Refining a minibinder against a DUF1934 protein

The target is a DUF1934 domain-containing protein from Bacillaceae. Its binding site spans several strands and their adjoining loops, where aromatic and aliphatic side chains lie alongside an arginine and a number of acidic residues.

Target sequence: MSNQVLNVDISVDTEIKDPNGTEEVISRQEKGSYIQRGSLHLIKYKEEMEEVGVVHTTVIITGEKITLKREGPVKMHQVFRIGANTESIYRHPYGQFRMETRTNRMEYYKGEGNRSGKIFIQYEVVLNEDEPREHTLEMKFKEEDA

The starting design is a 75-residue minibinder: MSDEPVDIKIYRLGGGKYEIEIRVKYNKDNKEEIIKEVVETALKVLKENKGQTIELIDALFSLVAKVIKEIEESD

Predicted complex (target, then binder):
Amino acid sequence: MSNQVLNVDISVDTEIKDPNGTEEVISRQEKGSYIQRGSLHLIKYKEEMEEVGVVHTTVIITGEKITLKREGPVKMHQVFRIGANTESIYRHPYGQFRMETRTNRMEYYKGEGNRSGKIFIQYEVVLNEDEPREHTLEMKFKEEDA
Amino acid sequence: MSDEPVDIKIYRLGGGKYEIEIRVKYNKDNKEEIIKEVVETALKVLKENKGQTIELIDALFSLVAKVIKEIEESD
Repeated sequence: MSNQVLNVDISVDTEIKDPNGTEEVISRQEKGSYIQRGSLHLIKYKEEMEEVGVVHTTVIITGEKITLKREGPVKMHQVFRIGANTESIYRHPYGQFRMETRTNRMEYYKGEGNRSGKIFIQYEVVLNEDEPREHTLEMKFKEEDA
Repeated sequence: MSDEPVDIKIYRLGGGKYEIEIRVKYNKDNKEEIIKEVVETALKVLKENKGQTIELIDALFSLVAKVIKEIEESD
């Protein structure tokens, strides 16, 4: 079936490497939805930012591109595409930050019955012309139990 | 020496965690001016800080929003 809507548990794990070799791992757990319409796959969840408000995140997965959008009190549109250097602006109430993303590796896997999946992205980010930081993102989703 | 009415320091703790110190001197007559200076100082400190990440930006400005709320609610 090529059309599907699921309530899902979502885990997001991001490893960020400093040029000096220092590693940081950031882990988040969220509840949200997975939506499939033909070849288009969407993951949606909410994040409450203290004193700022609720941010709505949509991950848009197509054949050769993954887009991460954050909307609400902040706005961000980050595009991942193998071999591309993509540009976006992170808009915050207090400022704007130019972001460049260079995607080195990008994979999307579906579990049995299309009730789970995994996104894996290796990329570099440059914010406001600062030095590049290597990121490894792993996002997993799985249909909610009962 | 910190004679400035706004001082912001960022310490990285690892694992995407930060300790952020915001120190603000203000009175009832200059709240609006100081609120603007908090925002400007945060932007300056972030620009000068090597290793900017979205996570740091989000953490810093969530704390800034909290500080602004405290200033606005103080009497």

The binder's second helix supplies most of the starting interface, meeting the target's Tyr90, His92, Tyr94 and Phe97, its Arg70, and its loop containing Glu50 and Glu51. All effects on binding described here, like the structures behind them, are computed rather than measured. Each round mutates the running best, initially the starting design, and only mutations that improve on it are carried forward.

Round 1 tests V39L, and computed binding is essentially unchanged. Val39, in the binder's first helix, rests against target Tyr94, and the larger leucine does the same. A salt bridge appears elsewhere, between binder Arg12 and target Glu24, without a net benefit.

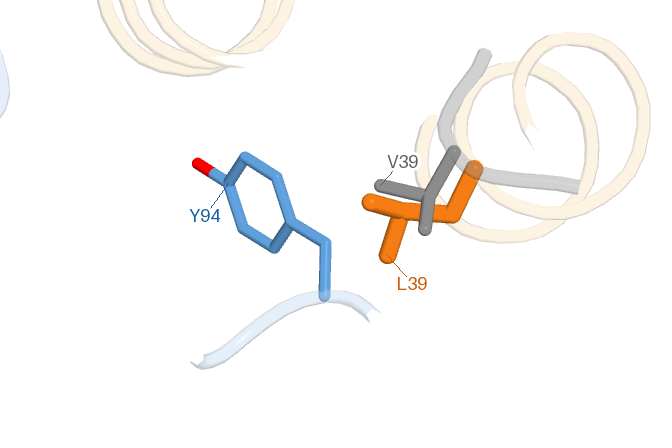
V39L is shown beside target Tyr94, with the old side chain in gray, the new one in orange and the target in blue. Each close-up shows one of several predicted models, with close polar atoms joined by dashes; the text goes by what most predictions agree on, which may be fewer bonds.

Round 2 combines G14D and K66W, and the pair scores below the running best. Gly14, in the binder's first strand, only grazes target Glu24, while Lys66 in the second helix lies against target Glu51. The variant cannot be placed reliably. An added acid near Glu24 or a lost positive charge near Glu51 could be responsible, but the effects cannot be separated.

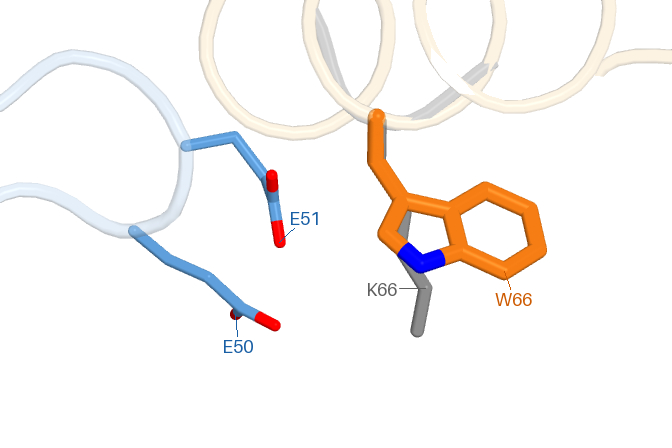
K66W is shown near target Glu50 and Glu51, with the variant laid onto the earlier design's pose.

In round 3, G16P leaves the modelled interaction about as strong as before. The binder's loop glycine brushes target Glu24 and Ile26, whereas proline settles against Val25 and Ile26. Meanwhile, binder Leu43 loses contact with target Phe97. Glycine stays.

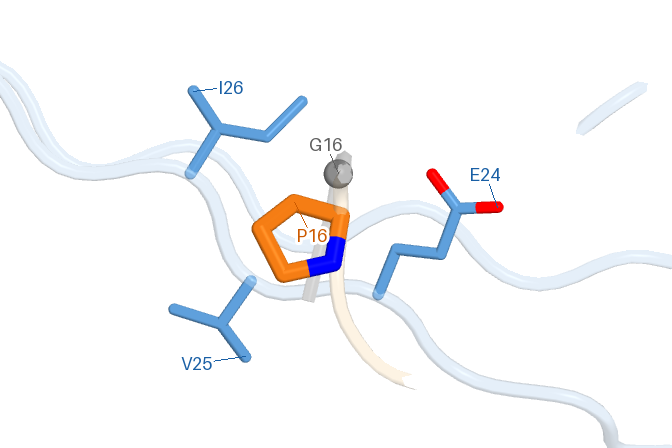
G16P is shown with target Glu24, Val25 and Ile26.

Round 4 introduces D58G, a predicted loss. Asp58, in the binder's second helix, forms a salt bridge with target Arg70, hydrogen bonds to Tyr90 and touches Met49. With glycine, no dependable binding arrangement emerges. Those interactions apparently outweigh any repulsion from nearby target Glu47, and glycine may also loosen the helix.

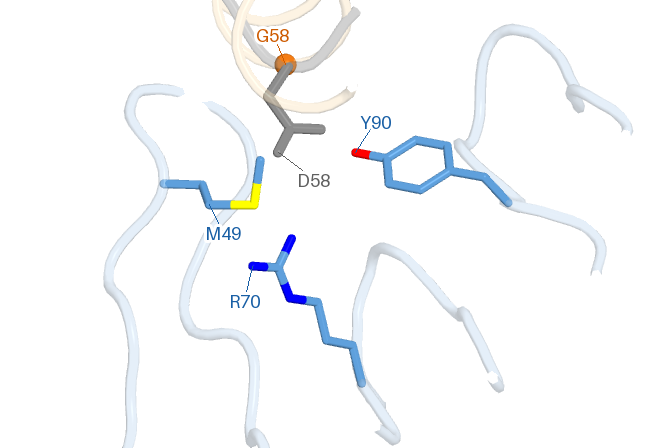
D58G is shown with target Met49, Arg70 and Tyr90.

I54V, in round 5, scores level with the running best. Ile54 of the binder's second helix reaches target Met76, Tyr90, Met99 and Leu127. The shorter valine retains only Tyr90, while binder Gly16 gains a backbone hydrogen bond to target Glu24. Isoleucine's full reach seems dispensable, but the mutation is not adopted.

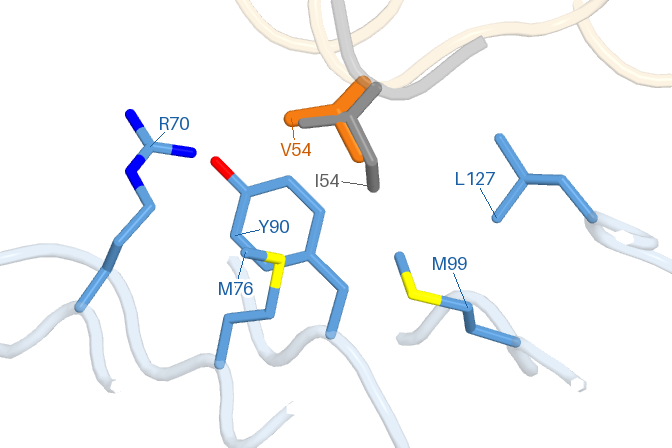
I54V is shown among target Arg70, Met76, Tyr90, Met99 and Leu127.

Round 6 tries F61H, and computed binding goes down sharply. Phe61, on the binder's second helix, nestles among the rings of target His92, Tyr94 and Phe97. The histidine variant has no trustworthy placement, suggesting that a smaller, more polar ring is a poor match for this aromatic cluster.

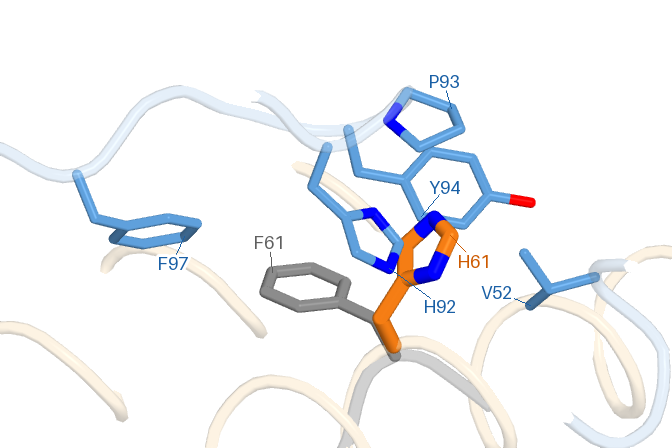
F61H, overlaid on the earlier design's pose, is shown with target Val52, His92, Pro93, Tyr94 and Phe97.

Round 7 pairs I54V with K66R, for no appreciable predicted change. Binder Val54 touches target Met76 and Tyr90 but gives up Met99 and Leu127. Binder Arg66 stays against target Glu51 and adds a salt bridge to Glu50, and binder Arg12 pairs with target Glu24. Despite the added charge pairing, neither mutation is kept.

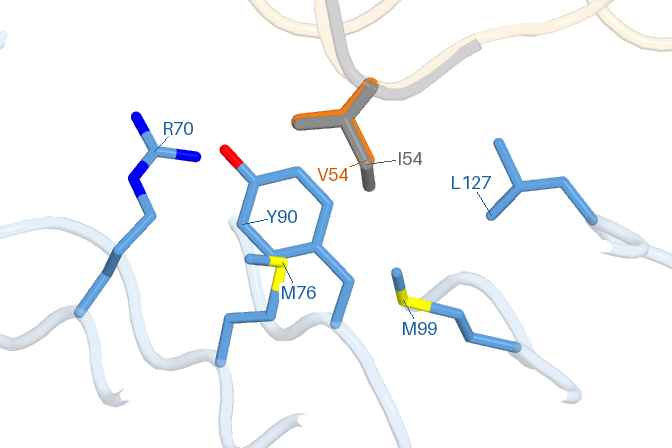
I54V from the paired variant is shown with target Arg70, Met76, Tyr90, Met99 and Leu127.

In round 8, E55K is computed to be neutral. Either side chain at this second-helix position leans on target Ile26, probably through its hydrocarbon portion, which would explain why reversing the charge matters little. Binder Ile54 also slips away from target Met76.

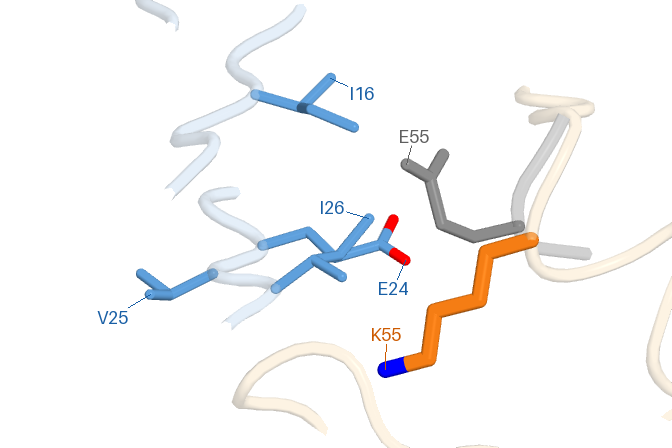
E55K is shown with target Ile16, Glu24, Val25 and Ile26.

Round 9 makes K69R, and the modelled interaction holds steady. Arginine preserves the salt bridge from the binder's second helix to target Glu51, so either positive residue appears to serve. Binder Arg12 also pairs with target Glu24, and binder Gln52 hydrogen bonds to target Asn128. The starting design remains the running best.

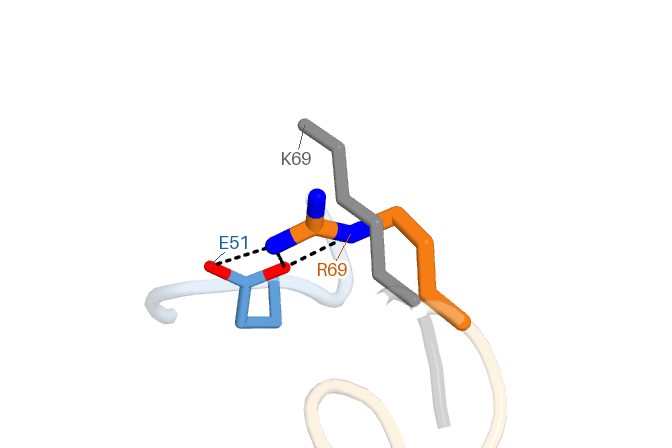
K69R is shown beside target Glu51.

Round 10 combines G15N and S62D, and the modelled interaction gets stronger. In the binder loop, Asn15 skims target Glu24, Val25 and Ile26 much as glycine does. On the second helix, Ser62 hydrogen bonds to the backbone of target Glu50, whereas Asp62 bonds to the backbone of Glu50, Glu51 and Val52 and lies against Met49, Glu50 and Glu51. Backbone hydrogen bonds also form from binder Gly16 to target Glu24 and from binder Gln52 to target Arg133.

A carboxylate can accept hydrogen bonds from successive backbone NH groups, which may outweigh the nearby negative charge of target Glu50. The contacts point toward Asp62, but neither mutation is tested alone. Both enter the running best.

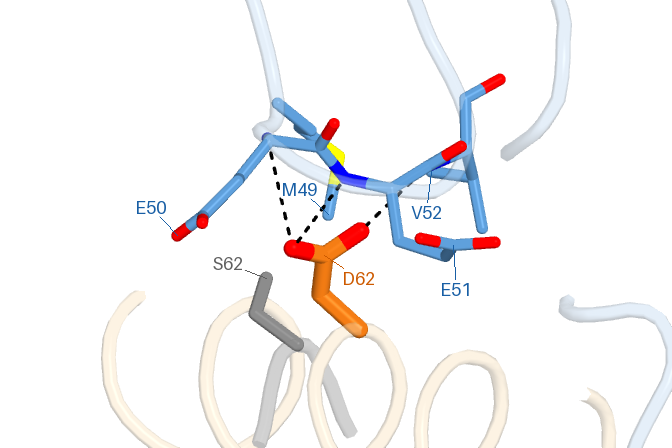
S62D is shown with target Met49, Glu50, Glu51 and Val52.

Q52Y, in round 11, brings neither a predicted gain nor a loss. The binder's loop glutamine has a backbone hydrogen bond with target Arg133, while tyrosine makes only glancing contact with Leu127, Asp130 and Arg133. That bond seems inessential, although glutamine stays.

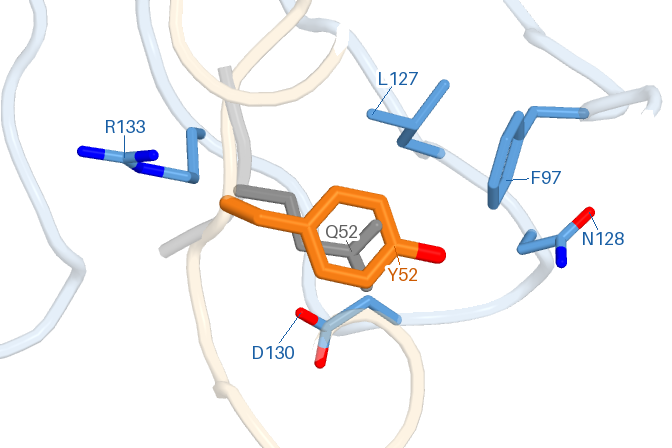
Q52Y is shown with target Phe97, Leu127, Asn128, Asp130 and Arg133.

Round 12 tests G51S in the same binder loop, and it scores about even with the running best. Glycine's backbone hydrogen bonds with target Asp130 and Arg133 give way to a hydrogen bond from serine to target Asp18. This looks like an even trade, and it is not carried forward.

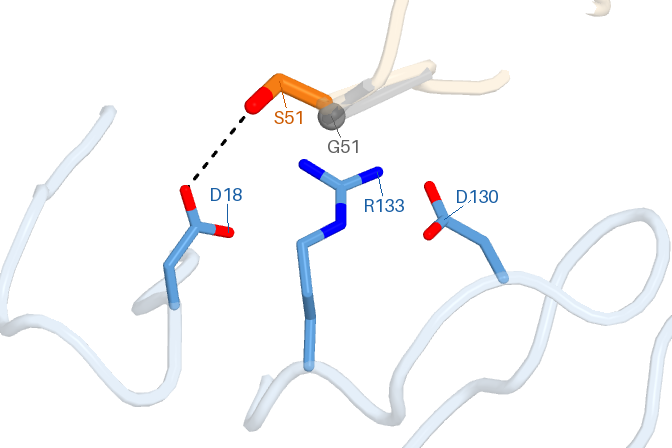
G51S is shown with target Asp18, Asp130 and Arg133.

With F61Y in round 13, the modelled interaction gets much weaker. Binder Phe61 fits against target His92, Tyr94 and Phe97, but the tyrosine variant cannot be positioned with confidence. Its hydroxyl may be crowded or buried without a partner. Together with the histidine result, this suggests a need for a nonpolar ring of phenylalanine's size.

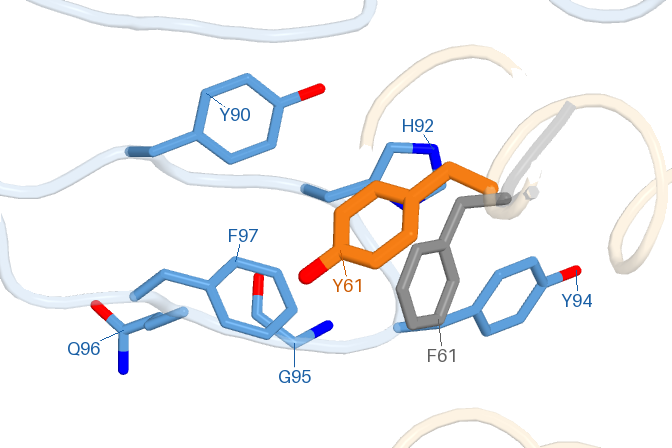
F61Y, overlaid on the earlier design's pose, is shown with target residues including Tyr90, His92, Tyr94 and Phe97.

Round 14 introduces L43T, and computed binding goes up. Leu43 in the binder's first helix touches target Phe97, whereas the smaller, more polar threonine has no consistent target contact. Elsewhere, binder Gln52 gains a hydrogen bond to target Asn128, and binder Phe61 a backbone hydrogen bond to target His92. Threonine's own contacts do not explain the result, though it may let neighboring residues settle. It joins the running best.

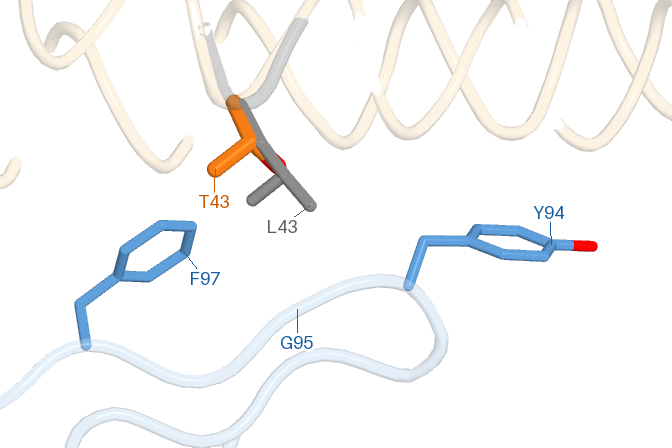
L43T is shown with target Tyr94, Gly95 and Phe97.

In round 15, N15H makes little difference to computed binding. Binder Asn15 now hydrogen bonds to the backbone of target Ser27, and histidine instead makes backbone-mediated bonds with Glu24 and Val25. The loop apparently can meet this target strand in either way, and asparagine is retained.

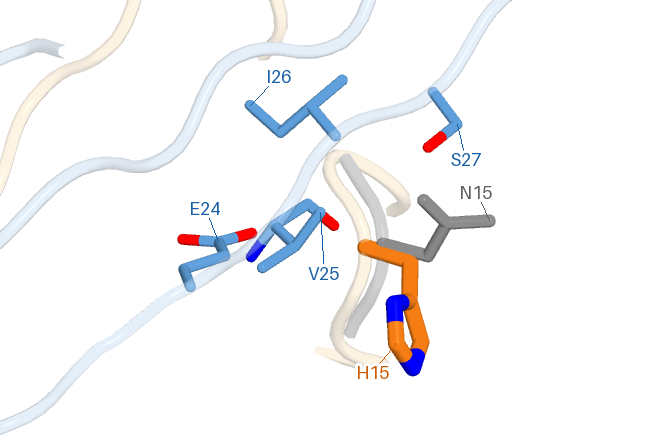
N15H is shown with target Glu24, Val25, Ile26 and Ser27.

D58E, in round 16, is computed to be unfavorable. Glutamate preserves the salt bridge to target Arg70, the hydrogen bond to Tyr90 and the packing against Met49 and Tyr90, and it avoids the close approach to Glu47. However, binder Gln52 loses its bonds to target Asn128 and Arg133. Binder Ile54 trades target Met76 for Leu127, and binder Lys47 meets target Phe97. The longer side chain may keep its partners only by shifting the surrounding interface, and aspartate stays.

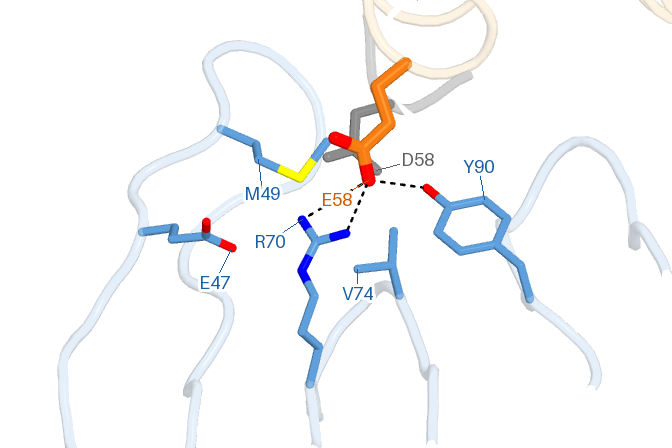
D58E is shown with target Glu47, Met49, Arg70, Val74 and Tyr90.

Round 17 makes I57L, a predicted gain. Both isomers sit on the binder's second helix against target Tyr90, Phe97 and Leu127. New backbone hydrogen bonds link binder Gln52 to target Asp130 and binder Asp58 to target Tyr90. Leucine branches farther from the backbone and generally suits helices better, which may ease the fit. It is carried forward.

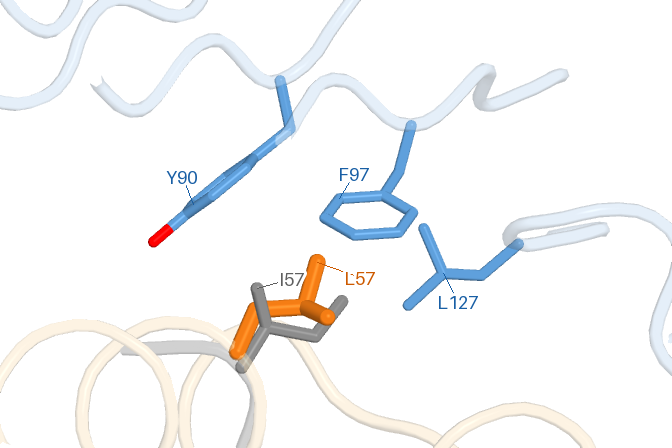
I57L is shown with target Tyr90, Phe97 and Leu127.

Round 18 applies I54V to this updated design, and it scores on a par with the running best. Valine and isoleucine both contact target Met76, Tyr90 and Met99, and binder Gln52 adds packing against target Asn128. The position again tolerates the smaller residue, but isoleucine remains.

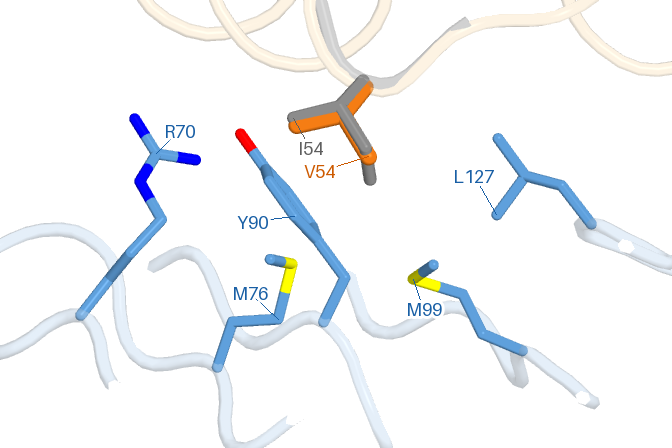
I54V is shown amid target Arg70, Met76, Tyr90, Met99 and Leu127.

The overall best is the design from round 17, carrying G15N, L43T, I57L and S62D. It scores far above the starting design, and its interface is predicted with confidence.

Final sequence: MSDEPVDIKIYRLGNGKYEIEIRVKYNKDNKEEIIKEVVETATKVLKENKGQTIELLDALFDLVAKVIKEIEESD

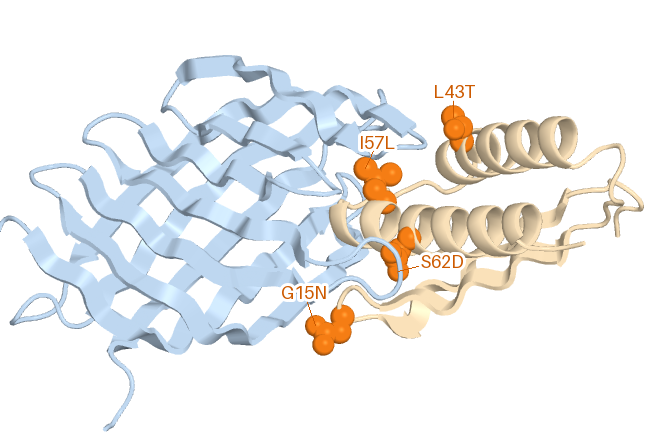
The final complex is shown with the target in pale blue, the binder in pale orange and the side chains that differ from the start as orange spheres.

Against this target, the predictions favor a helix that combines a nonpolar face with well-placed short acids. Binder position 61 calls for phenylalanine against target His92, Tyr94 and Phe97. Leucine is preferred to isoleucine at binder position 57, while position 54 accepts isoleucine or valine. Binder Asp58 suits target Arg70 and Tyr90, and binder Asp62 engages the target backbone from Glu50 to Val52, although its predicted benefit is seen only together with Asn15.

Around this core, binder Val39, Val64, Ala65 and Ile68 cover target Tyr94, and binder Leu46 meets target Phe97. Positive side chains at binder positions 12, 66 and 69 pair with target Glu24, Glu50 and Glu51, respectively. Threonine is favored over leucine at binder position 43, and the binder's loops add hydrogen bonds while tolerating substitution. The predictions argue against polar rings at position 61, against removing or lengthening the acid at position 58, and against combining aspartate at 14 with tryptophan at 66.